# Mutating a minibinder against a bacterial DUF3846 protein

The target, a bacterial DUF3846 domain-containing protein: MNPDFSQNGTWIYIDPDEQSIEQIEETLDLDTLCDLLRCEATDMEELGGPFLAYIDGEGASQERQTEWEFNENPFWGPMLIVKIGKEESWLETCDEEDLAVIEPLVKFLC

The starting minibinder, 65 residues long: SLSFSEAEVEEYAEIVANALRNNGVTVTEKDVELIKELLRKGDPNRPRAVLLKIFAKVQKIKRAQ

The two are predicted to dock like this:
Amino acid sequence: MNPDFSQNGTWIYIDPDEQSIEQIEETLDLDTLCDLLRCEATDMEELGGPFLAYIDGEGASQERQTEWEFNENPFWGPMLIVKIGKEESWLETCDEEDLAVIEPLVKFLC
Amino acid sequence: SLSFSEAEVEEYAEIVANALRNNGVTVTEKDVELIKELLRKGDPNRPRAVLLKIFAKVQKIKRAQ
């Protein structure tokens, strides 16, 4: 099987500058990811359970980005949370139950 | 507890390399060897997470060049 990592779905977008957590519908490709994360390259972190996070891959820019916390761990700048798929899709859409799991773990630092 | 088999390493490295190429990233034989080494360290019980993380990591490295 030769899966396409680009996929349309609903993901969870966290913007610490807006202090927002929202579901967004996007087709994920590298250009879209870089636009959402305000970076030129992305990196990925495991958040636990089925959740992965796309983040700014340019860690040296941390001083210029808003610090916040996910599950008591520090992060800087926006994050896009995706959900590992179980069947034929590599990823699956984040639903309202996923949002309810994620929201309490986010702490914006004023 | 178990690692990916060498057959899985070969197969999954090709999958990641092709995904990178489809996203406009030039992938050399040296890059493929890096992908294989990263696969050998990955958790074989979570192959999709491993492949997505390797994709992101290699894309980042290639952009820095």

The site combines target loops bearing Pro3, Phe5 and the stretch from Ile84 to Leu91 with strand residues Met44, Glu46 and Leu52. The binder meets it mainly through helix 3, with further contacts from helix 1 and a loop. All structures and outcomes here are computed rather than measured. Each candidate mutates the incumbent, the best binder so far, and is compared with it.

## Valine in place of Leu51

Leu51, in helix 3, rests against target Phe5 and Trp90. What does the shorter valine do?

It is predicted to stabilize the complex greatly, and this candidate becomes the incumbent. Valine keeps both aromatic partners. Among other shifts, binder Tyr12 reaches target Trp90, binder Asn23 hydrogen-bonds to target Ser6, and binder Leu52 trades target Met44 for Leu91. A compact side chain may let its neighbours settle closer.

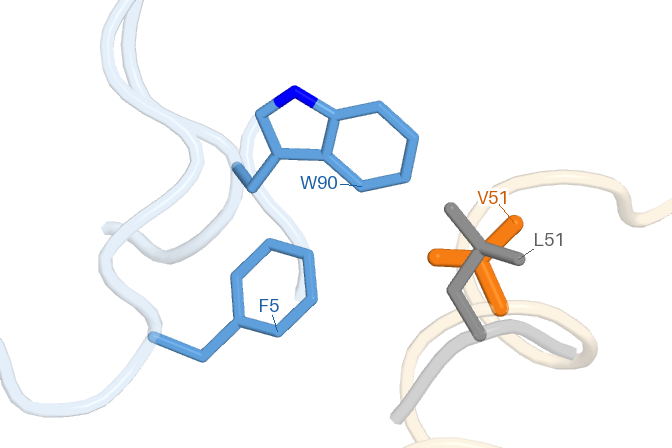
Valine (orange) in place of Leu51 (gray), with target Phe5 and Trp90 in blue. In every panel, a dashed line is a polar contact in that particular model; some don't hold up in repeat predictions, and the text doesn't count them.

## Tryptophan in place of Tyr12

Tyr12, in helix 1, now leans on target Trp90. How does a larger ring system fare?

It makes a much poorer predicted binder. Tryptophan still meets Trp90, but the binder loses its links to target Ser6 and Leu91, suggesting that the bulk disturbs the surrounding fit.

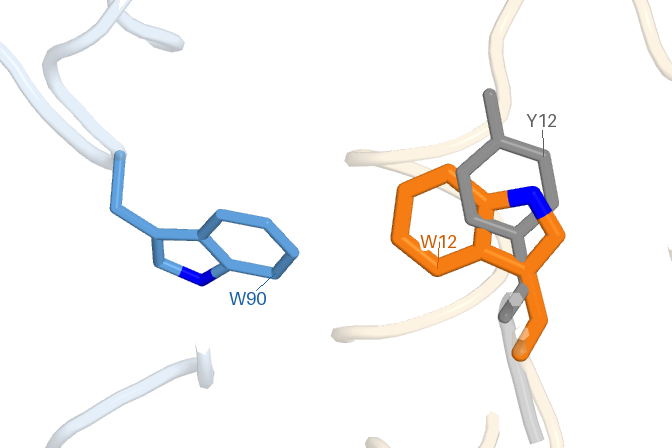
Tryptophan in place of Tyr12, beside target Trp90.

## Arginine in place of Lys53

Lys53, in helix 3, lies along target Met44 and Glu46 and forms a salt bridge with the latter. Can arginine stand in?

The mutation is predicted to be very harmful. The salt bridge survives, but this position's packing disappears. Lysine's hydrocarbon stem apparently fits here in a way that charge alone cannot replace.

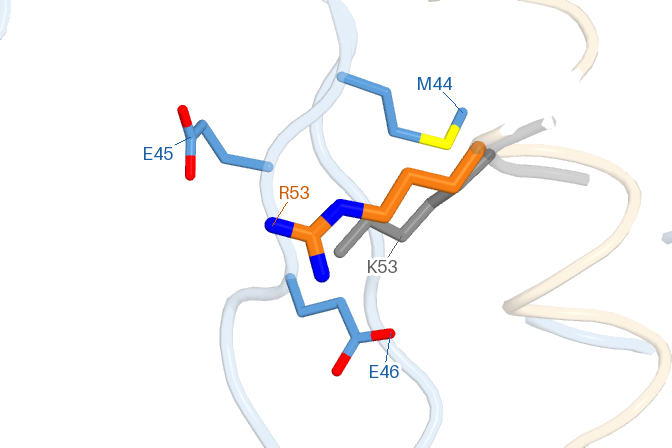
Arginine in place of Lys53, with target Met44, Glu45 and Glu46.

## Phenylalanine in place of Leu52

Binder Leu52, in helix 3, nestles among target Phe5, Leu52 and Leu91. What happens when it becomes phenylalanine?

By the model, binding becomes far less likely. The ring adds target Met44, Ile84 and Trp90 to its partners, but binder Lys53 loses its salt bridge and binder Asn23 its hydrogen bond. The extra contacts may reflect crowding.

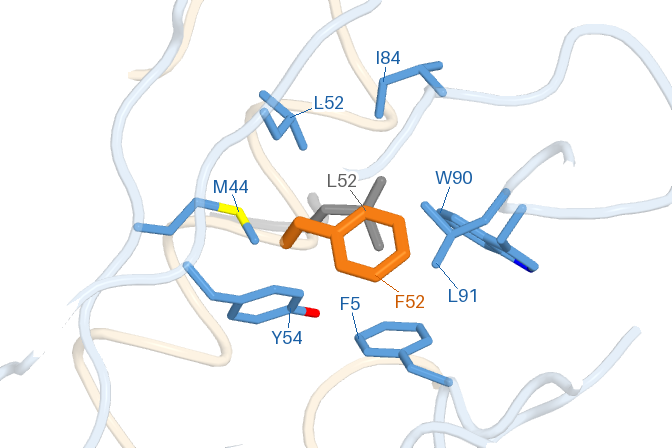
Phenylalanine in place of Leu52, among target residues including Phe5, Met44, Leu52 and Trp90.

## Lysine in place of Asn22

Asn22, in helix 1, only grazes target Asn2 and Pro3. What does lysine's positive charge bring?

The candidate is a far poorer predicted binder. Lysine forms a salt bridge with target Asp4, while the links to target Ser6 and Leu91 go. An ion pair near a chain end may be worth too little to offset the rearrangement.

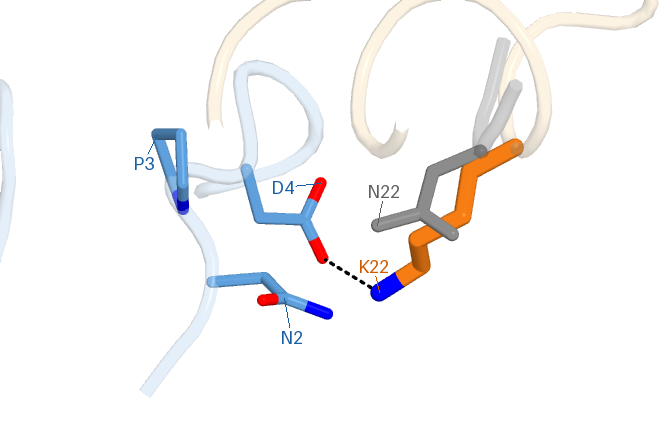
Lysine in place of Asn22, near target Asn2, Pro3 and Asp4.

## Leucine in place of Arg48, asparagine in place of Ala49

In helix 3, Arg48 lies against target Ile84 and Trp90 and hydrogen-bonds to the backbone of target Gly85, Glu87 and Ser89. Binder Ala49 skims target Glu46, Leu52 and Ile84. How do leucine and asparagine compare?

Together they are predicted to destabilize the complex severely. Leucine keeps the packing and reaches target Met1, but its side chain cannot donate hydrogen bonds. Asparagine bonds to target Glu46, which loses its salt bridge to binder Lys53. Either mutation could be responsible.

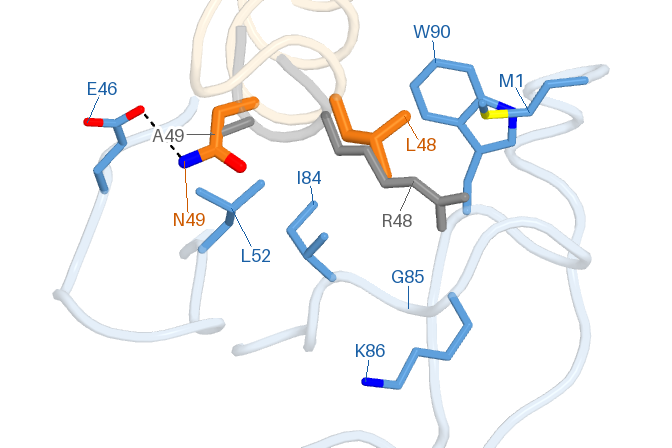
Leucine in place of Arg48 and asparagine in place of Ala49, with target residues including Glu46, Ile84 and Trp90.

## Proline in place of Arg48, leucine in place of Phe55

Arg48 holds the target loop around Gly85, while binder Phe55, further along helix 3, touches target Phe5. What if they become proline and leucine?

The pair is predicted to be very harmful. Both positions retain their nonpolar partners, but the hydrogen bonds to the loop vanish. That is a plausible cause, though this candidate cannot separate the mutations.

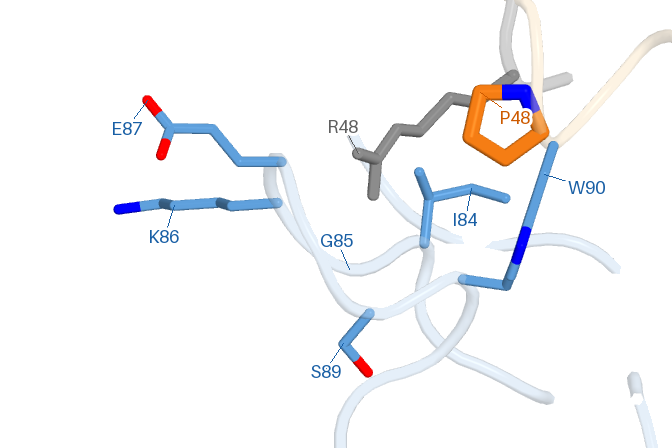
Proline in place of Arg48, with target residues including Gly85, Glu87 and Ser89.

## Lysine in place of Arg48, histidine in place of Ala56

Arg48 bonds to that same loop, and binder Ala56, also in helix 3, brushes target Thr42, Met44 and Tyr54. What follows with lysine and histidine?

The result is a poorer predicted binder. Lysine preserves arginine's contacts, and histidine presses on target Met44 and Tyr54, hydrogen-bonding to the latter. Binder Tyr12 leaves target Trp90. Histidine's bulk might nudge the binder aside, but its effect is not isolated.

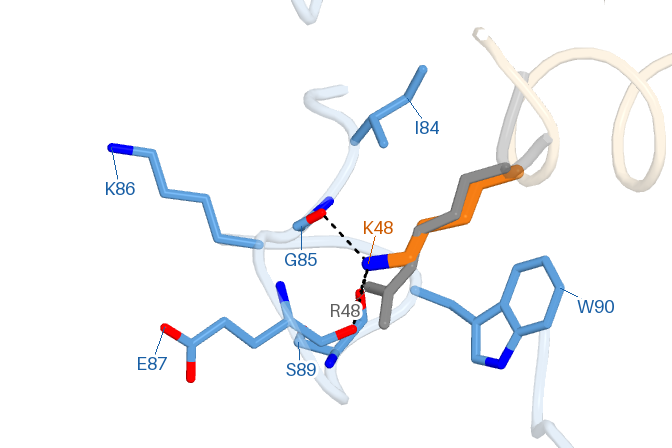
Lysine in place of Arg48, with target residues including Ile84, Gly85 and Trp90.

## Leucine in place of Ala19

Ala19, in helix 1, sets its methyl group against target Phe5. How does the larger leucine do?

Predicted binding suffers greatly. Leucine meets target Pro3 instead, and binder Val51 also loses target Phe5, while binder Tyr12 loses target Trp90. There seems to be little spare room here.

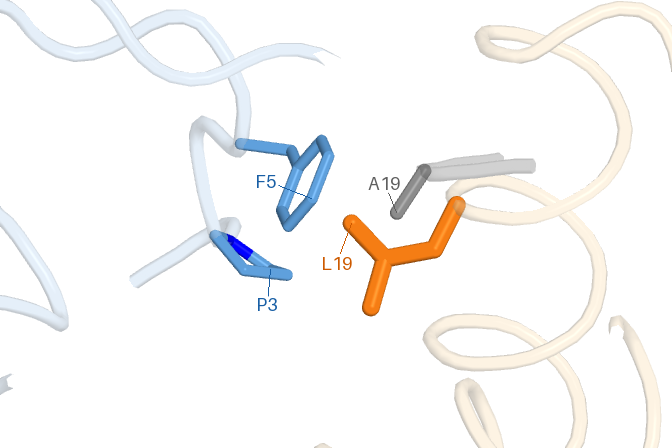
Leucine in place of Ala19, beside target Pro3 and Phe5.

## Glutamate in place of Tyr12

What if the ring of Tyr12, resting on target Trp90, gives way to an acidic glutamate?

The mutation is predicted to be harmless but offers no clear gain, so the incumbent stays. Glutamate hardly reaches Trp90, and other contacts hold. This position seems to tolerate losing its ring better than enlarging it.

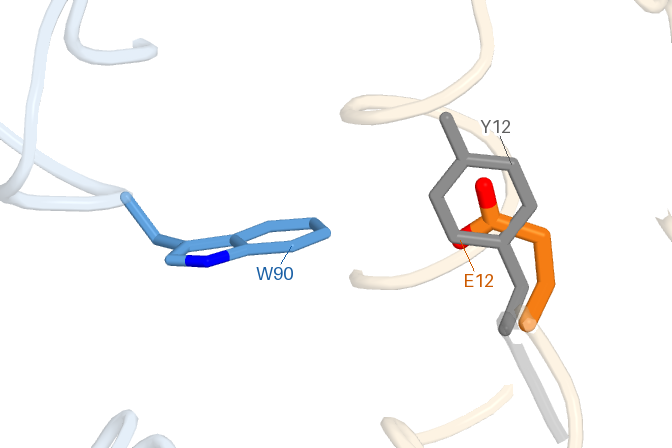
Glutamate in place of Tyr12, with target Trp90.

## Serine in place of Ala19

Serine adds only a hydroxyl to Ala19, which touches target Phe5. Does so small a change register?

It does: the model makes this candidate much less likely to bind. Serine gives up Phe5 and merely skirts target Pro3 and Asp4. Taken with the leucine result, this suggests a need for something both small and nonpolar.

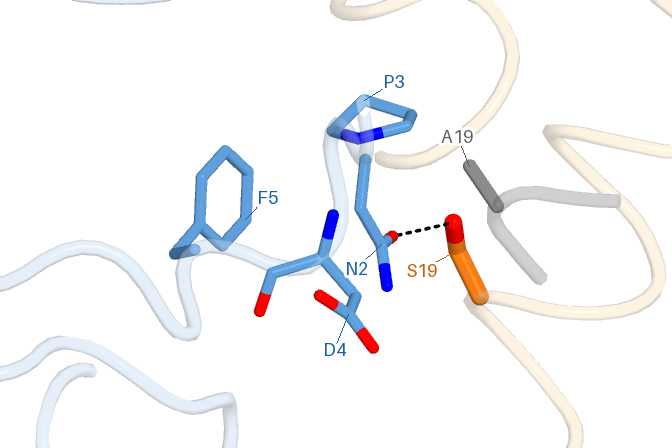
Serine in place of Ala19, with target Asn2, Pro3, Asp4 and Phe5.

## Proline in place of Arg48

Arg48 bonds to the backbone of target Gly85, Glu87 and Ser89. What does proline do with no second mutation?

Alone, it is predicted to destabilize the complex strongly. Contact with target Ile84 and Trp90 remains, but the backbone bonds are gone. Their loss is the likely cost, although proline may also constrain the binder's own backbone.

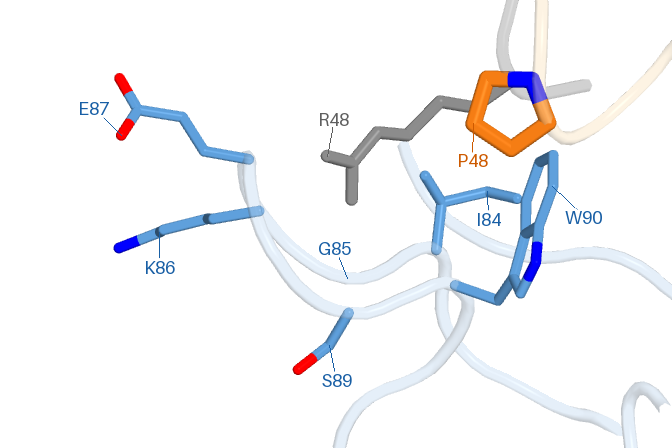
Proline in place of Arg48, near target residues including Ile84, Glu87 and Trp90.

## Glutamine in place of Arg46

From a binder loop, Arg46 forms a salt bridge with target Glu46 and a hydrogen bond to the backbone of target Gly49. Can neutral glutamine serve?

It yields a much poorer predicted binder, with no consistent target contact at this position. Glutamine probably lacks both the reach and the charge for the job.

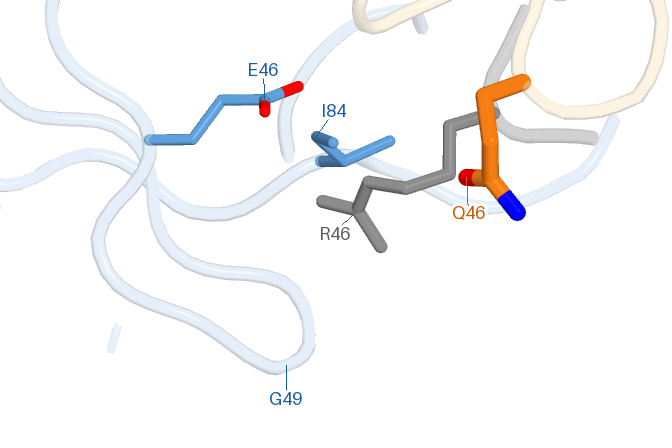
Glutamine in place of Arg46, with target Glu46, Gly49 and Ile84.

## Arginine in place of Leu52, valine in place of Gln59

Binder Leu52 sits among target Phe5, Leu52 and Leu91, and binder Gln59, later in helix 3, touches target Leu30. How do arginine and valine fare?

Binding becomes far less likely, by the model. The binder cannot be placed reliably, so no new contacts can be read. Burying a charge in a hydrophobic patch is a reasonable suspect, but valine may contribute.

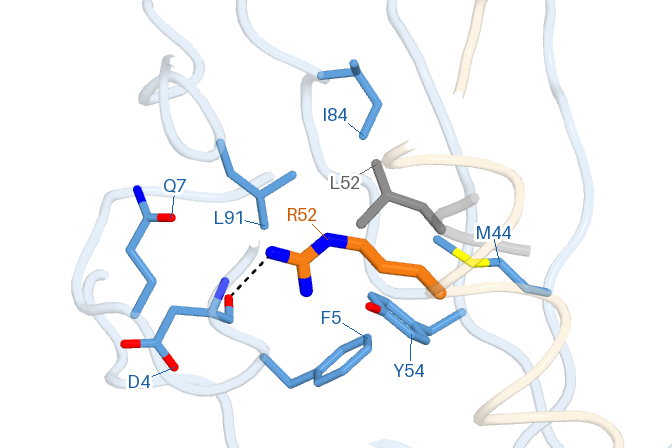
Arginine in place of Leu52, with target residues including Phe5, Met44 and Leu91.

## Phenylalanine in place of Val51, tyrosine in place of Lys53

Val51 touches target Phe5 and Trp90, while binder Lys53 engages target Met44 and Glu46. What comes of making both aromatic?

The combination is predicted to be very harmful, and the binder's position is too uncertain to assign contacts. Phenylalanine may crowd the target's rings, and tyrosine cannot form a salt bridge, but the blame cannot be divided.

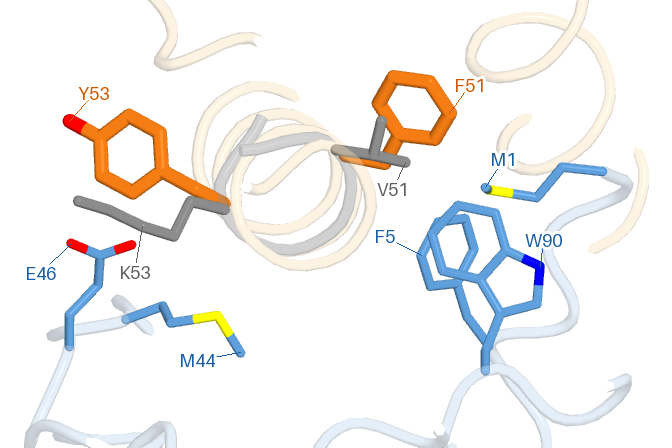
Phenylalanine in place of Val51 and tyrosine in place of Lys53, with target residues including Phe5, Met44, Glu46 and Trp90.

## Alanine in place of Asn23

Asn23, in helix 1, hydrogen-bonds to target Ser6. What happens when it is trimmed to alanine?

The mutation is predicted to be helpful and joins Val51 in the new incumbent. Alanine only brushes Ser6 and nothing is gained elsewhere, so the contacts do not explain the result; alanine's preference for helices might. Losing the Ser6 bond is thus unlikely to explain the earlier setbacks by itself.

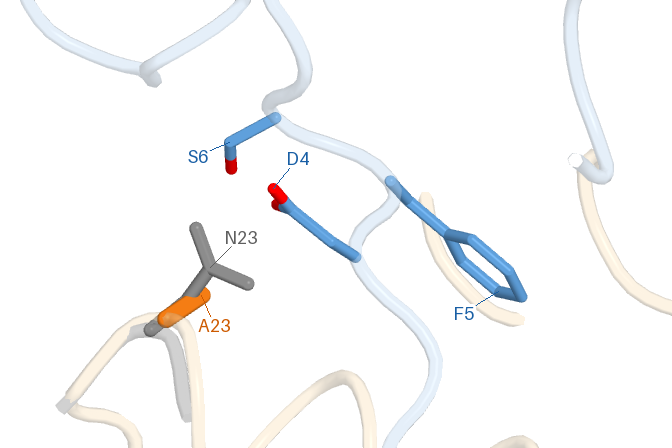
Alanine in place of Asn23, near target Asp4, Phe5 and Ser6.

## Lysine in place of Arg48, glutamine in place of Lys60

Arg48 still grips the target loop around Gly85. Binder Lys60, in helix 3, forms a salt bridge with target Asp43 and bonds to the backbone of target Gly57. What do lysine and glutamine do together?

They make a better predicted binder, and both are carried forward. Lysine keeps the loop hydrogen bonds, while glutamine switches to touching target Ala41 and bonding to the backbone of target Thr42. Binder Ala56 gains target Met44, though contacts with target Pro3 and Glu40 are lost. Helix 3 may sit more comfortably, but neither mutation can take sole credit.

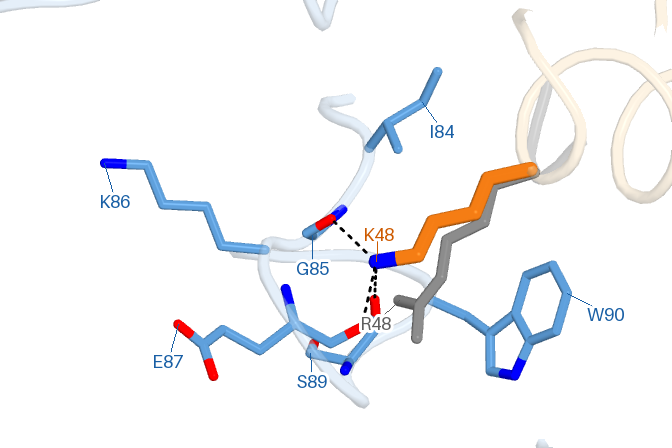
Lysine in place of Arg48, beside target residues including Gly85, Glu87 and Ser89.

## Valine in place of Arg63

Near the end of helix 3, Arg63 touches target Leu30 and forms a salt bridge with target Asp31. How does valine compare?

Predicted binding is about unchanged, and the incumbent keeps arginine. Valine retains the Leu30 contact without the salt bridge, and binder Ala19 picks up target Pro3. This peripheral ion pair probably contributes little.

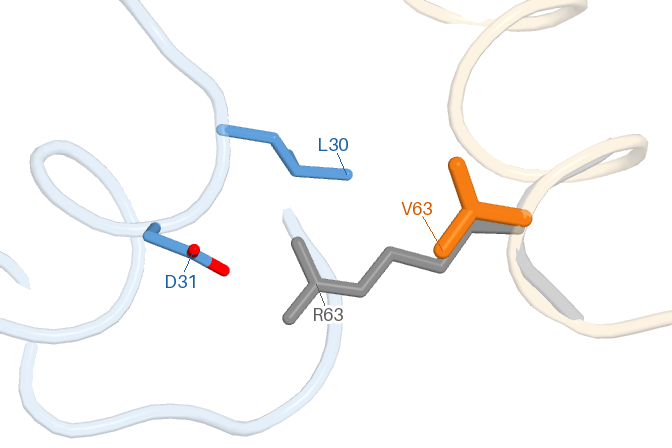
Valine in place of Arg63, with target Leu30 and Asp31.

## Phenylalanine in place of both Lys48 and Lys53

Lys48 bonds to the target loop and lies on target Ile84 and Trp90, while binder Lys53 meets target Met44 and Glu46. What if both become phenylalanine?

The pair is predicted to destabilize the complex greatly, so the incumbent stands. The binder shifts, leaving the first ring on target Trp90 and the second on target Met44. Losing the lysines' hydrogen bonds and salt bridge probably matters, though their shares are unknown.

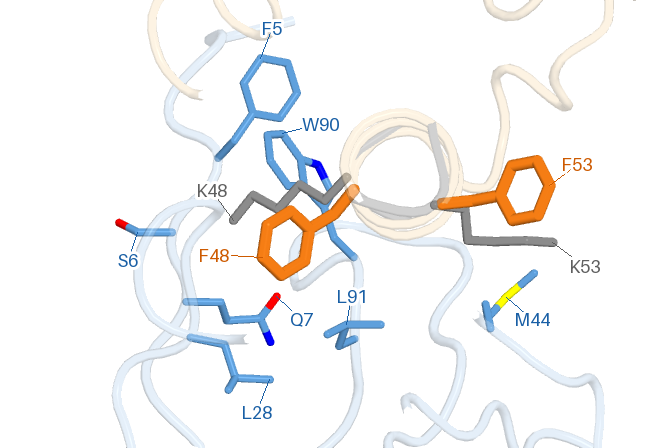
Phenylalanine in place of Lys48 and Lys53, with the old binder overlaid on the new pose and target residues including Phe5, Met44 and Trp90.

## What does this target want from a binder?

The best design overall, a far better predicted binder than the start, carries Ala23, Lys48, Val51 and Gln60: SLSFSEAEVEEYAEIVANALRNAGVTVTEKDVELIKELLRKGDPNRPKAVVLKIFAKVQQIKRAQ

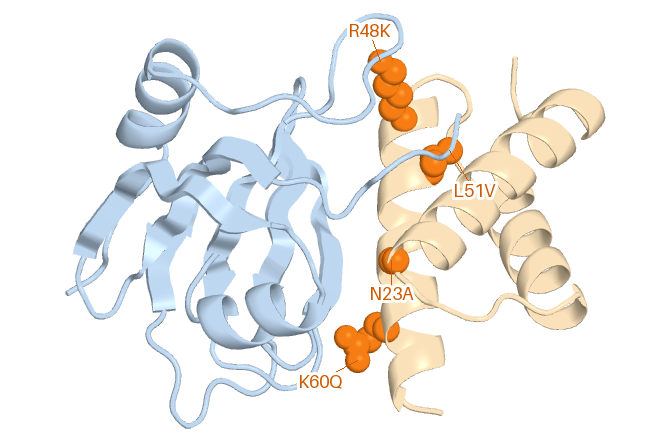
The final complex, with the target pale blue, the binder pale orange and side chains that differ from the start as orange spheres.

Around target Phe5 and Trp90, the predictions favor closely sized nonpolar side chains: alanine at binder position 19, valine at 51 and leucine at 52. Binder Phe55 also lies on target Phe5, but is never varied alone.

Beside that patch they favor long, positively charged side chains. Binder Arg46 and Lys53 pair with target Glu46, and lysine or arginine at binder position 48 bonds to the backbone of target Gly85, Glu87 and Ser89. They also prefer alanine at binder position 23 and, together with Lys48, glutamine at 60. Binder positions 12 and 63 tolerate glutamate and valine, respectively.

The predictions disfavor extra bulk at binder positions 12, 19, 51 and 52, serine at 19, lysine at 22, arginine at 53, and side chains that give up the polar contacts at 46 or 48. An added contact or salt bridge does not by itself improve predicted binding, so each is best weighed against what it displaces.